An exposed β-strand poses two chemical problems for a binder. Its backbone needs hydrogen-bond partners in the proper register, while the mix of oily and charged side chains around it needs a complementary surface. The site here is such a strand and its surroundings in an SHSP (small heat shock protein) domain-containing protein from Actinomycetes. All structures and outcomes below are computed predictions, plausible but untested by experiment.

The target sequence is: MVFMRFDPLRGPDRPAEHVNSAARAARTLPLEMLRRGDHVVVAIDLAGVNPRNIEVTVEGNVVEIGTRRLSLQQDGDEVIVDERGHGELRRHLFLGVDVDPSAMTAACERGVLTLTIPRSQACKPRKVEIESADEGRRALRSGSDHQRTVTA

The starting design, a 71-residue minibinder, is: SEETILLRKSLRGTYFVILLVKDEDGIYPSEVLLETKDEDEAYAYYDENVDPEEYDAFVQEYGEDFFVAVQ

Folding the sequences together gives this model.
Amino acid sequence: MVFMRFDPLRGPDRPAEHVNSAARAARTLPLEMLRRGDHVVVAIDLAGVNPRNIEVTVEGNVVEIGTRRLSLQQDGDEVIVDERGHGELRRHLFLGVDVDPSAMTAACERGVLTLTIPRSQACKPRKVEIESADEGRRALRSGSDHQRTVTA
Amino acid sequence: SEETILLRKSLRGTYFVILLVKDEDGIYPSEVLLETKDEDEAYAYYDENVDPEEYDAFVQEYGEDFFVAVQ
């Protein structure tokens, strides 16, 4: 019958979480992400956000940008259109392995947060010099278990 | 293959199942198919919907160095 993914998010319709529409709007922070040379540059639109309320958290290759945008609404106001999003706003970046987000820099200017994420340096080849006098002491840590398996 | 799905976990423990699409403009996240804090739900959804052969073919042709931004 219907085995296509017409609605891949759903089995049965869940009751709307009854979450206010602000929760959905709070998840919209427009961004642009570019590879520039060996860096990645991210720009996030944060118009109307106090820079003191911007949090950027990094762990591994995951970056989270969180902030809070206040509504203009006052008692008695009737909302006609609201496309800005209010309350807690968040974006999640899941980055590739060739960059090192822990070394990134961030700047905020004119309501735009700019992240610059450098290349990872973990894979640079390096020649190791062998000291004959200390070979025994050092080699014991790398152990007799260095062995690789060469199979055909 | 022109699409696959990814499972990712945010720093706050939210799981995202993400539709990743390849077209003439590149590879990008087309849609978030599921967002939940329930780990069992996330893995069950991912396992039920991923095609391992399509995932492997996608990665083999395009690499696995994905950069994804979600809400």
């Amino acid at each position: 019958m219907v085995f296509m993914r017409f609605d891949p998010l759903r089995g049965p319709d869940r009751p709307a979480e009854h979450v206010n529409s602000a929760a959905r709007a709070a998840r919209t922070l427009p961004l642009e992400m570019l590879r520039r040379g060996d860096h990645v540059v991210v720009a996030i639109d944060l118009a109307g956000v106090n820079p003191r309320n911007i949090e950027v958290t990094v762990e591994g290759n995951v970056v989270e940008i969180g902030t809070r945008r206040l509504s203009l609404q006052q008692d008695g106001d009737e909302v006609i259109v609201d496309e800005r999003g209010h309350g807690e706003l968040r974006r999640h970046l899941f980055l590739g392995v060739d960059v090192d987000p822990s070394a990134m820099t961030a700047a905020c200017e004119r309501g735009v947060l700019t992240l610059t994420i450098p290349r990872s340096q973990a894979c640079k080849p390096r020649k190791v010099e062998i000291e004959s006098a200390d070979e025994g002491r050092r080699a014991l840590r790398s152990g007799s278990d260095h062995q690789r398996t060469v199979t055909a | 293959s022109e699409e696959t799905i990814l499972l990712r976990k945010s720093l706050r423990g939210t799981y995202f199942v993400i539709l990743l699409v390849k077209d003439e403009d590149g590879i990008y996240p087309s849609e978030v198919l599921l967002e939940t804090k329930d780990e069992d739900e996330a893995y069950a959804y991912y396992d039920e919907n991923v095609d391992p052969e399509e995932y492997d073919a996608f990665v083999q042709e395009y690499g696995e160095d994905f950069f994804v931004a979600v809400q």

The binder lays its C-terminal segment along the target strand, with F66, V68 and V70 pairing backbone to backbone with the target's G96, F94 and H92. Binder F67 lies among the target's M33, V40, L95 and V99. From the binder's first two strands, R8, S10, F16 and I18 cover target H92 and F94, and the loop between those strands brings L11 and R12 to target E64.

The first design makes the substitution V70S in the binder's fourth strand, and predicted affinity decreases sharply. V70 rests against the target's H92 and F94 while its backbone bonds to R91 and H92. With serine, the binder cannot be placed reliably on the target. Serine has the same backbone groups, so the likely losses are valine's nonpolar surface and its β-branched preference for a strand.

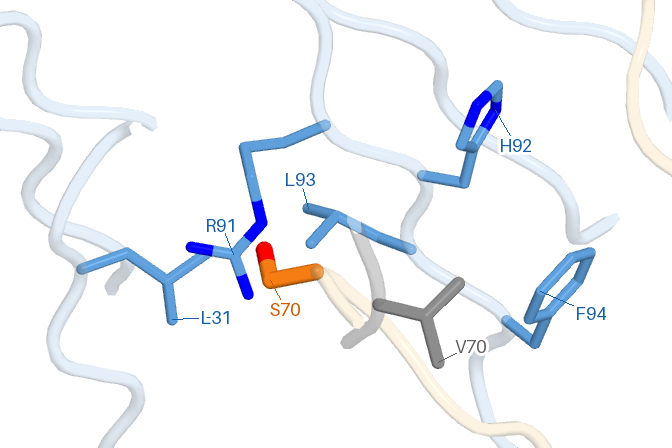
V70S is laid onto the earlier design's pose, with the old side chain in gray, the new one in orange, and target residues including R91, H92 and F94 in blue. Only one of the repeated predictions is pictured each time, with dashes for its possible hydrogen bonds; the text follows the consensus of the predictions, so the two can differ.

D65N, in the loop leading into the fourth strand, is predicted to strengthen binding. The binder's aspartate touches target G96 and bonds to the backbone of V97, but sits close to the negative charge of D98. Asparagine is similar in size and neutral. In a shifted pose it keeps those contacts, settles against V97 and D98, and hydrogen-bonds to both the backbone and side chain of D98. Exchanging a repulsion for hydrogen bonds probably explains the gain, and this becomes the best design so far.

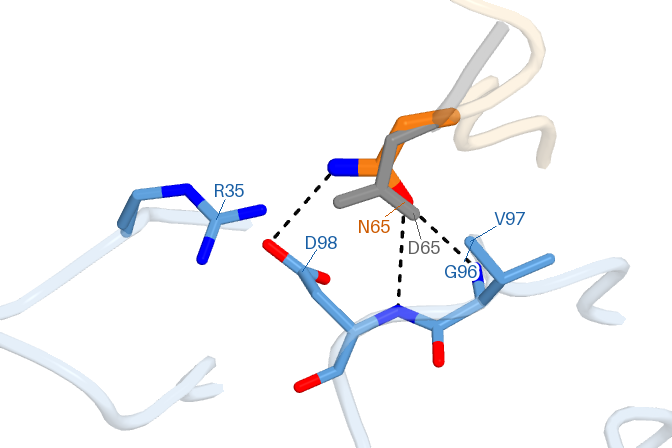
D65N is shown beside the target's R35, G96, V97 and D98.

With N65 carried forward, the next design combines E2F in the first strand with P29A in the third, and predicted affinity is essentially unchanged. Neither position holds a lasting contact with the target before or after. The pose moves and binder L11 leaves target V58, at no evident cost. Neither substitution is kept.

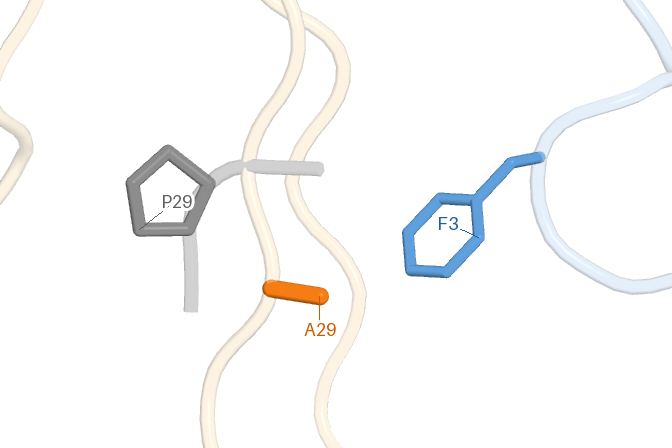
P29A is shown near target F3, with the old binder laid onto the new pose.

F67V and A69D together, in the C-terminal segment, give what is expected to be a much weaker binder. F67 spans the target's M33, R35, V40, L95, G96 and V99, whereas valine reaches L31, M33 and L93. Binder A69 lies on target L31, but aspartate instead meets T28 and forms a salt bridge with R91. As the pose shifts, binder S10 loses target H92, and binder N65 loses its G96 contact and V97 backbone bond. The new salt bridge evidently does not compensate, though this design cannot divide the blame between its substitutions.

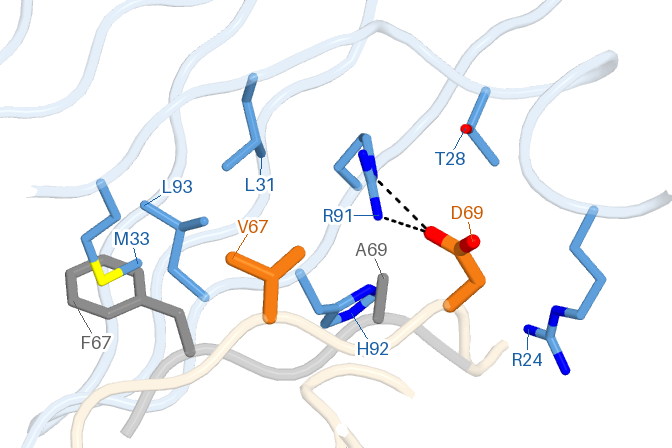
F67V and A69D are shown with target T28, L31, M33, R91 and L93, with the old binder laid onto the new pose.

E24D, in a binder loop, performs about as well in silico as the best design so far. The side chain becomes shorter but keeps its charge, and neither version engages the target, so there is little for the interface to register. E24 stays.

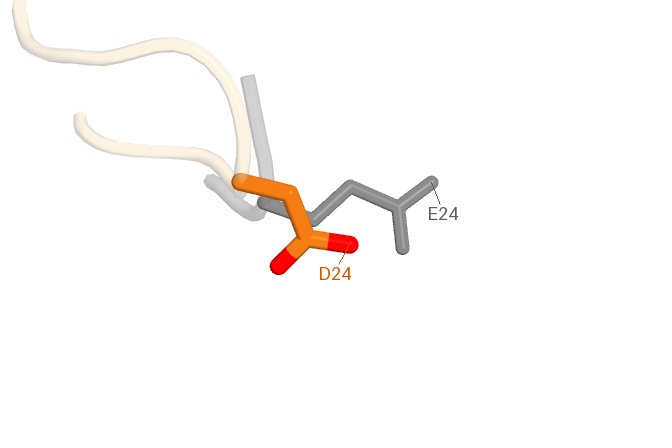
E24D is shown with no target residue close enough to be drawn.

Pairing A69E with Q71R at the binder's C-terminus is predicted to weaken binding greatly. In the best design so far, A69 touches target L31, while Q71 only grazes the target's R24, T28, R90, R91 and H92. The variant has no dependable pose. Glutamate may be a poor neighbor for leucine, and the added arginine may be repelled by the target's arginines, but the two effects cannot be separated.

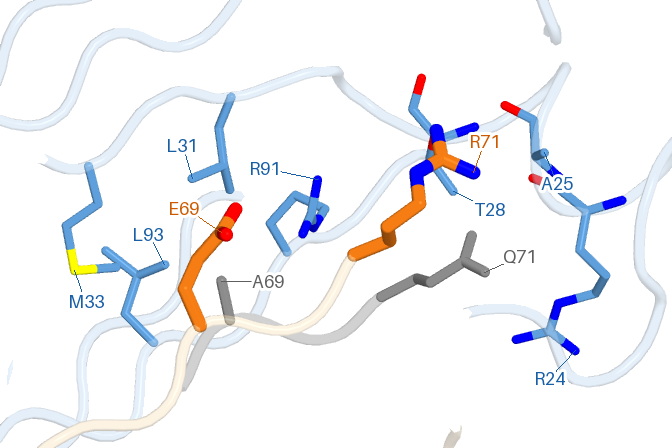
A69E and Q71R are laid onto the earlier design's pose near target R24, T28, L31 and R91.

The design with F16L, in the second strand, underperforms by a wide margin in silico. The binder's phenylalanine lies against both H92 and F94 of the target, while leucine reaches only F94. The pose shifts, and binder N65 no longer nestles against target D98. Since leucine is also hydrophobic, the reach and flat face of the ring seem to be what counts in this arrangement.

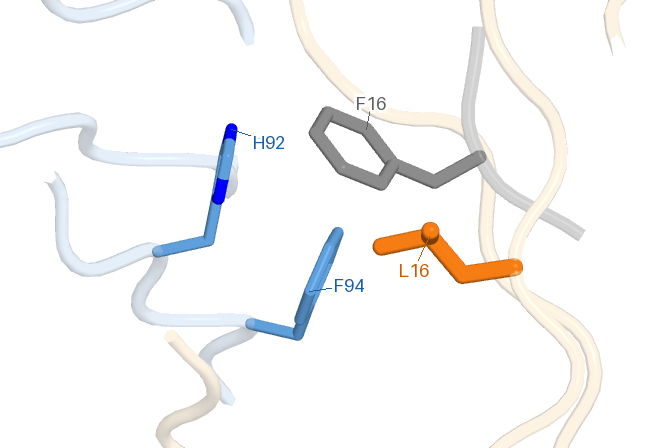
F16L is shown with the target's H92 and F94.

F16V puts a still smaller side chain at that position, and predicted affinity again decreases steeply. No reliable complex emerges, so there are no new contacts to inspect. Valine is presumably too short to cover target H92 and F94 as the ring does, and its preference for strands does not make up for that.

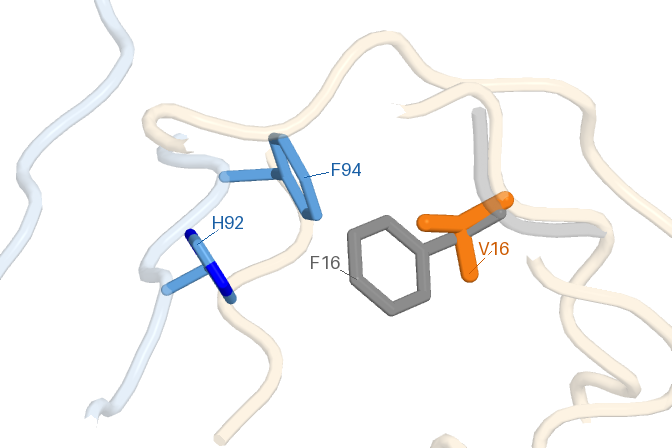
F16V is laid onto the earlier design's pose beside target H92 and F94.

S30N in the third strand, together with the reversal N65D, is predicted to weaken binding. Binder position 30 has no stable target contact in either form. Aspartate at 65 still bonds to the backbone of target V97 and D98, but loses the bond to the D98 side chain and brings like charges together again. Binder L11 also leaves target V58. Given the earlier result for D65N alone, the restored charge is the likelier cause.

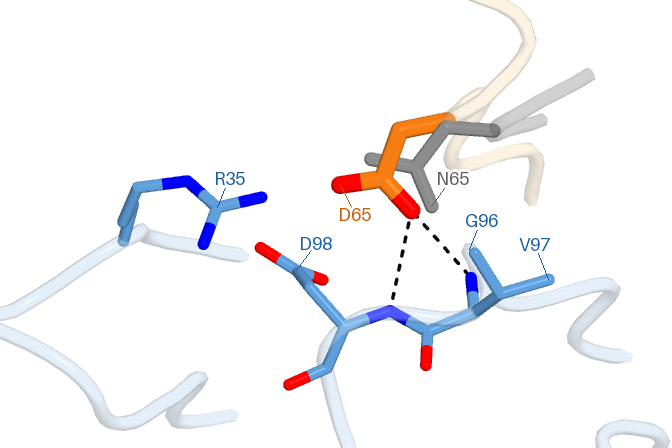
N65D is shown next to target R35, G96, V97 and D98.

With N65F, the design is expected to be a far weaker binder. The ring still touches target V97 and D98, but asparagine's hydrogen bonds to them are gone. In the shifted pose, binder F67 gains contact with D98 and binder L11 loses target V58. This target loop appears to need a polar partner, since covering its polar groups with a ring displaces water without replacing the hydrogen bonds.

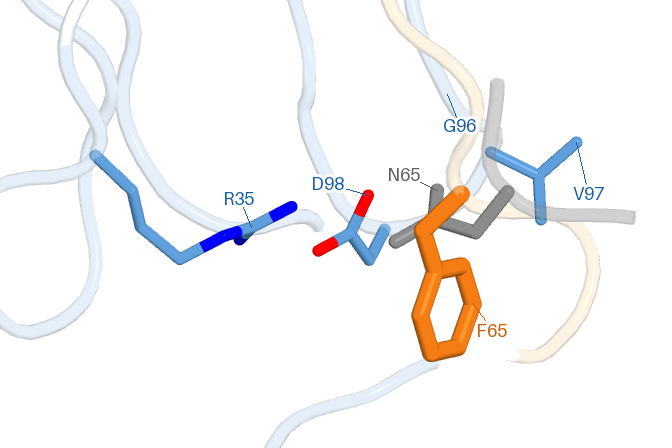
N65F is shown with R35, G96, V97 and D98 of the target.

Combining I5V in the first strand with S30N leaves predicted affinity about where it was. The pose shifts, but neither binder position makes a steady contact with the target, and neither substitution is retained. The tolerance of S30N here supports attributing the loss in the S30N and N65D design to the aspartate.

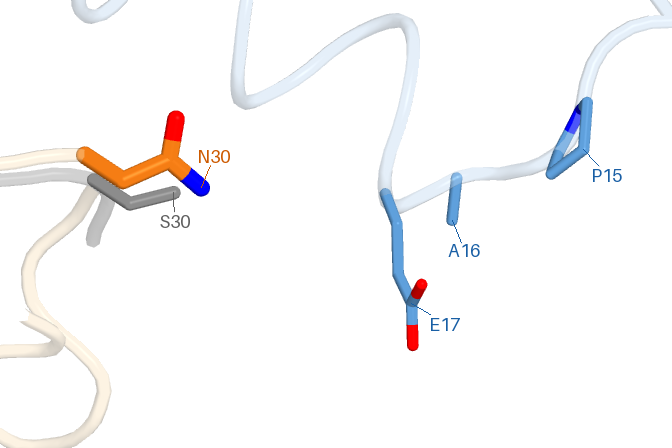
S30N is shown near the target's P15, A16 and E17.

N65H and V70A, at either end of the pairing segment, bring a large decrease in predicted affinity. They replace the amide that bonds to target V97 and D98 and trim the valine that rests on target H92, and the variant finds no trustworthy placement. Histidine presents its polar atoms differently from asparagine, and alanine, like serine, lacks valine's branching. Either or both could be responsible.

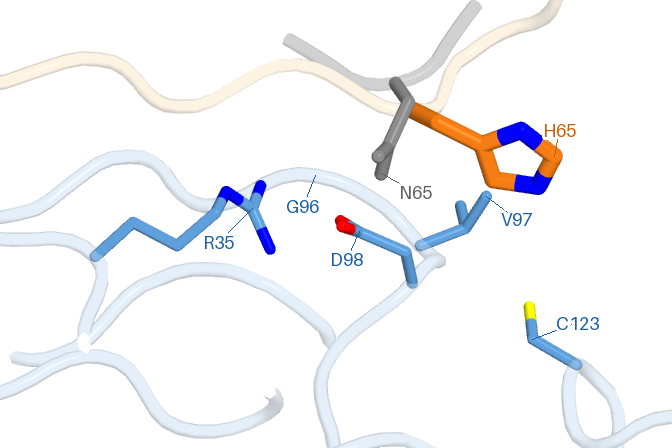
N65H is shown with target residues including G96, V97 and D98.

A design carrying F16V together with P29R roughly matches the best design so far in silico. V16 gives up the ring's contacts with target H92 and F94, and position 29 has no lasting contact as either proline or arginine. The pose shifts so that binder L11 leaves target V58, lies against V63 and H92, and gains a backbone hydrogen bond with H92. Binder R12 loses its contact with target E64 but also moves away from the like charge of R90.

These rearrangements may offset the missing ring, although the contacts do not explain how P29R would bring them about. F16V alone is predicted to be very costly, so the need for F16 apparently depends on context. The pair is not carried forward.

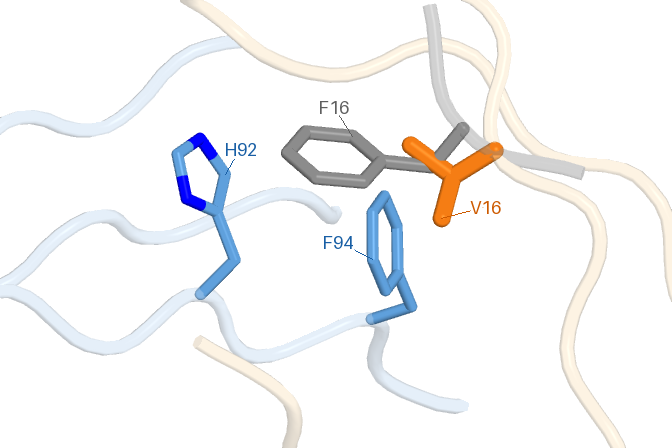
F16V is shown alongside target H92 and F94.

F67V, now on its own, is predicted to weaken binding severely. Valine keeps contact with the target's M33, V40 and L95 but no longer reaches R35, G96 or V99. In the shifted pose, binder N65 gains a backbone hydrogen bond with target R35 while losing its G96 contact and V97 backbone bond, and binder L11 loses target V58. The large ring probably both fills this hydrophobic patch and positions the neighboring loop. F67V could thus account for the earlier loss with A69D, leaving that aspartate's own effect unknown.

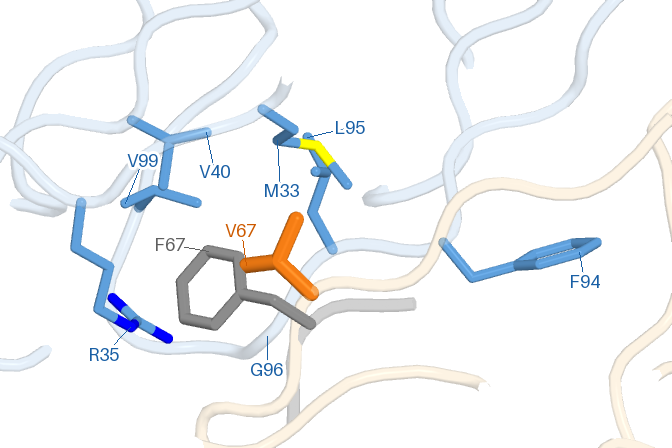
F67V is shown among target M33, R35, V40, L95, G96 and V99.

I5F, in the first strand, makes no appreciable difference to predicted affinity. Neither side chain is in steady contact with the target. Elsewhere, binder Q71 gains a backbone hydrogen bond with target H92 and binder L11 loses target V58. An added ring seems to offer little without a surface to lie against, and I5 stays.

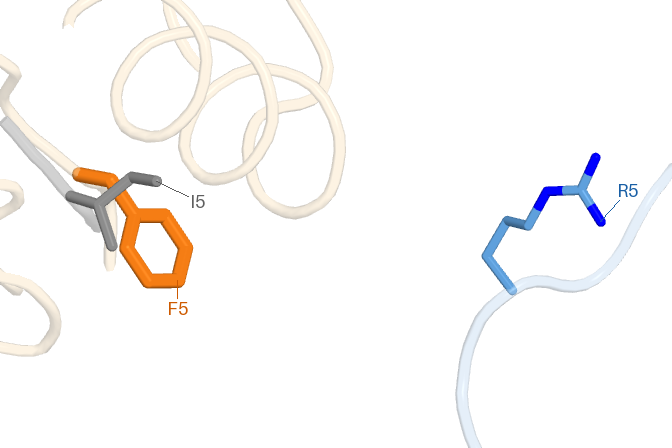
I5F is shown near the target's R5.

The design with Y28F in the third strand and Q60A in the second helix outperforms the best design so far in silico, and takes its place. Both substitutions remove polar groups, yet neither position has a stable target contact before or after. The pose shifts, and binder R12 regains the salt bridge to target E64 seen in the starting design. An indirect effect through the binder's own packing is possible, but the contacts do not show how it arises or which substitution matters.

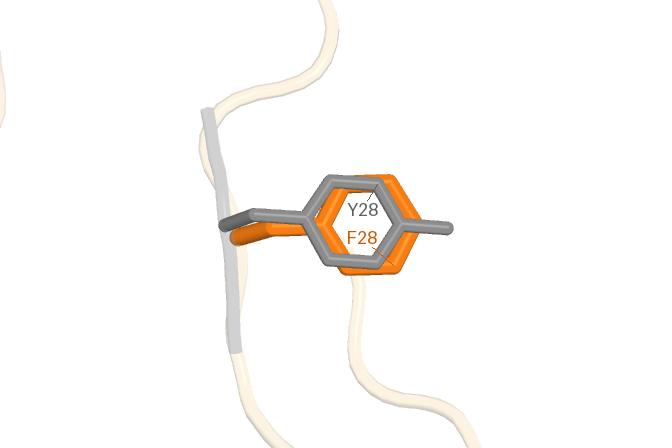
Y28F is shown with the old binder laid onto the new pose and no target residue close enough to be drawn.

On that new background, L7Y in the first strand and A69M in the fourth yield what is expected to be a much weaker binder. Binder L7 only brushes target T149, A69 rests on target L31, and the variant cannot be positioned with any certainty. Methionine may be too long for the space beside L31, or tyrosine may disturb the first strand's surroundings. Neither is tested alone, and both are dropped.

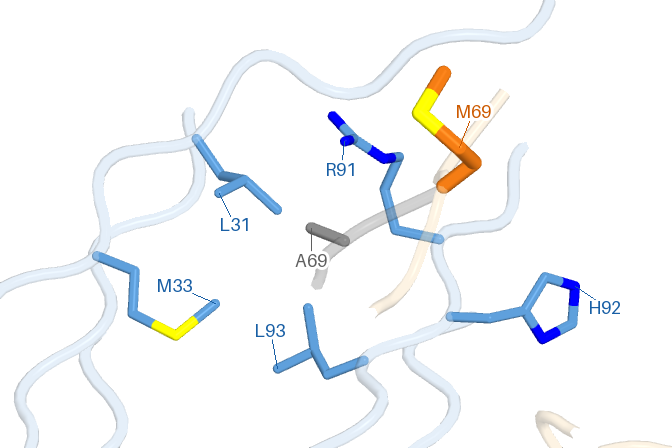
A69M is laid onto the earlier design's pose near target L31, M33, R91 and L93.

The best design overall carries Y28F, Q60A and D65N. It is expected to be a far stronger binder than the starting design, and its interface is modelled with confidence.

Its sequence is: SEETILLRKSLRGTYFVILLVKDEDGIFPSEVLLETKDEDEAYAYYDENVDPEEYDAFVAEYGENFFVAVQ

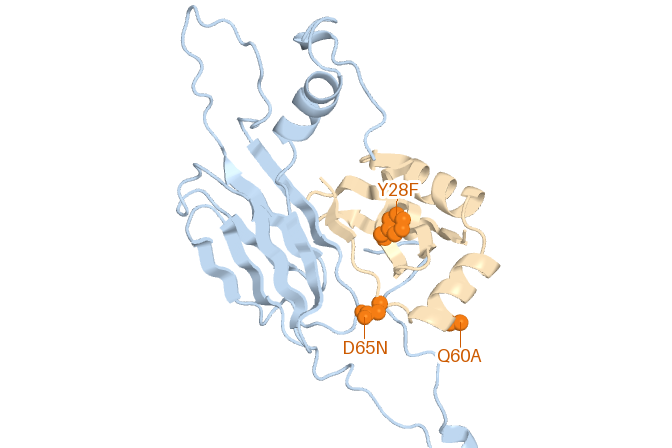
The whole final complex is shown with the target in pale blue, the binder in pale orange, and the side chains that differ from the start as orange spheres.

The predictions favor a binder that pairs its backbone with the target's H92, F94 and G96 and supports that pairing with well-fitted nonpolar side chains. That means a large aromatic at binder position 67 for the patch around target M33, V40, L95 and V99, with valine at binder position 70 and phenylalanine at 16 against target H92 and F94. At binder position 65 they favor a neutral amide that can hydrogen-bond to target V97 and D98. The best design also keeps a small alanine at 69 beside target L31, and a salt bridge from its R12 to target E64, though neither is tested in isolation.

The predictions argue against a negative charge or a nonpolar ring at binder position 65, and against shrinking 67, 70 or 16, the last being tolerated only alongside P29R in a shifted pose. Charged or longer side chains at 69 deserve caution, although they appear only with other substitutions. Changes away from the interface are mostly neutral, but Y28F with Q60A suggests that they can sometimes raise predicted affinity indirectly.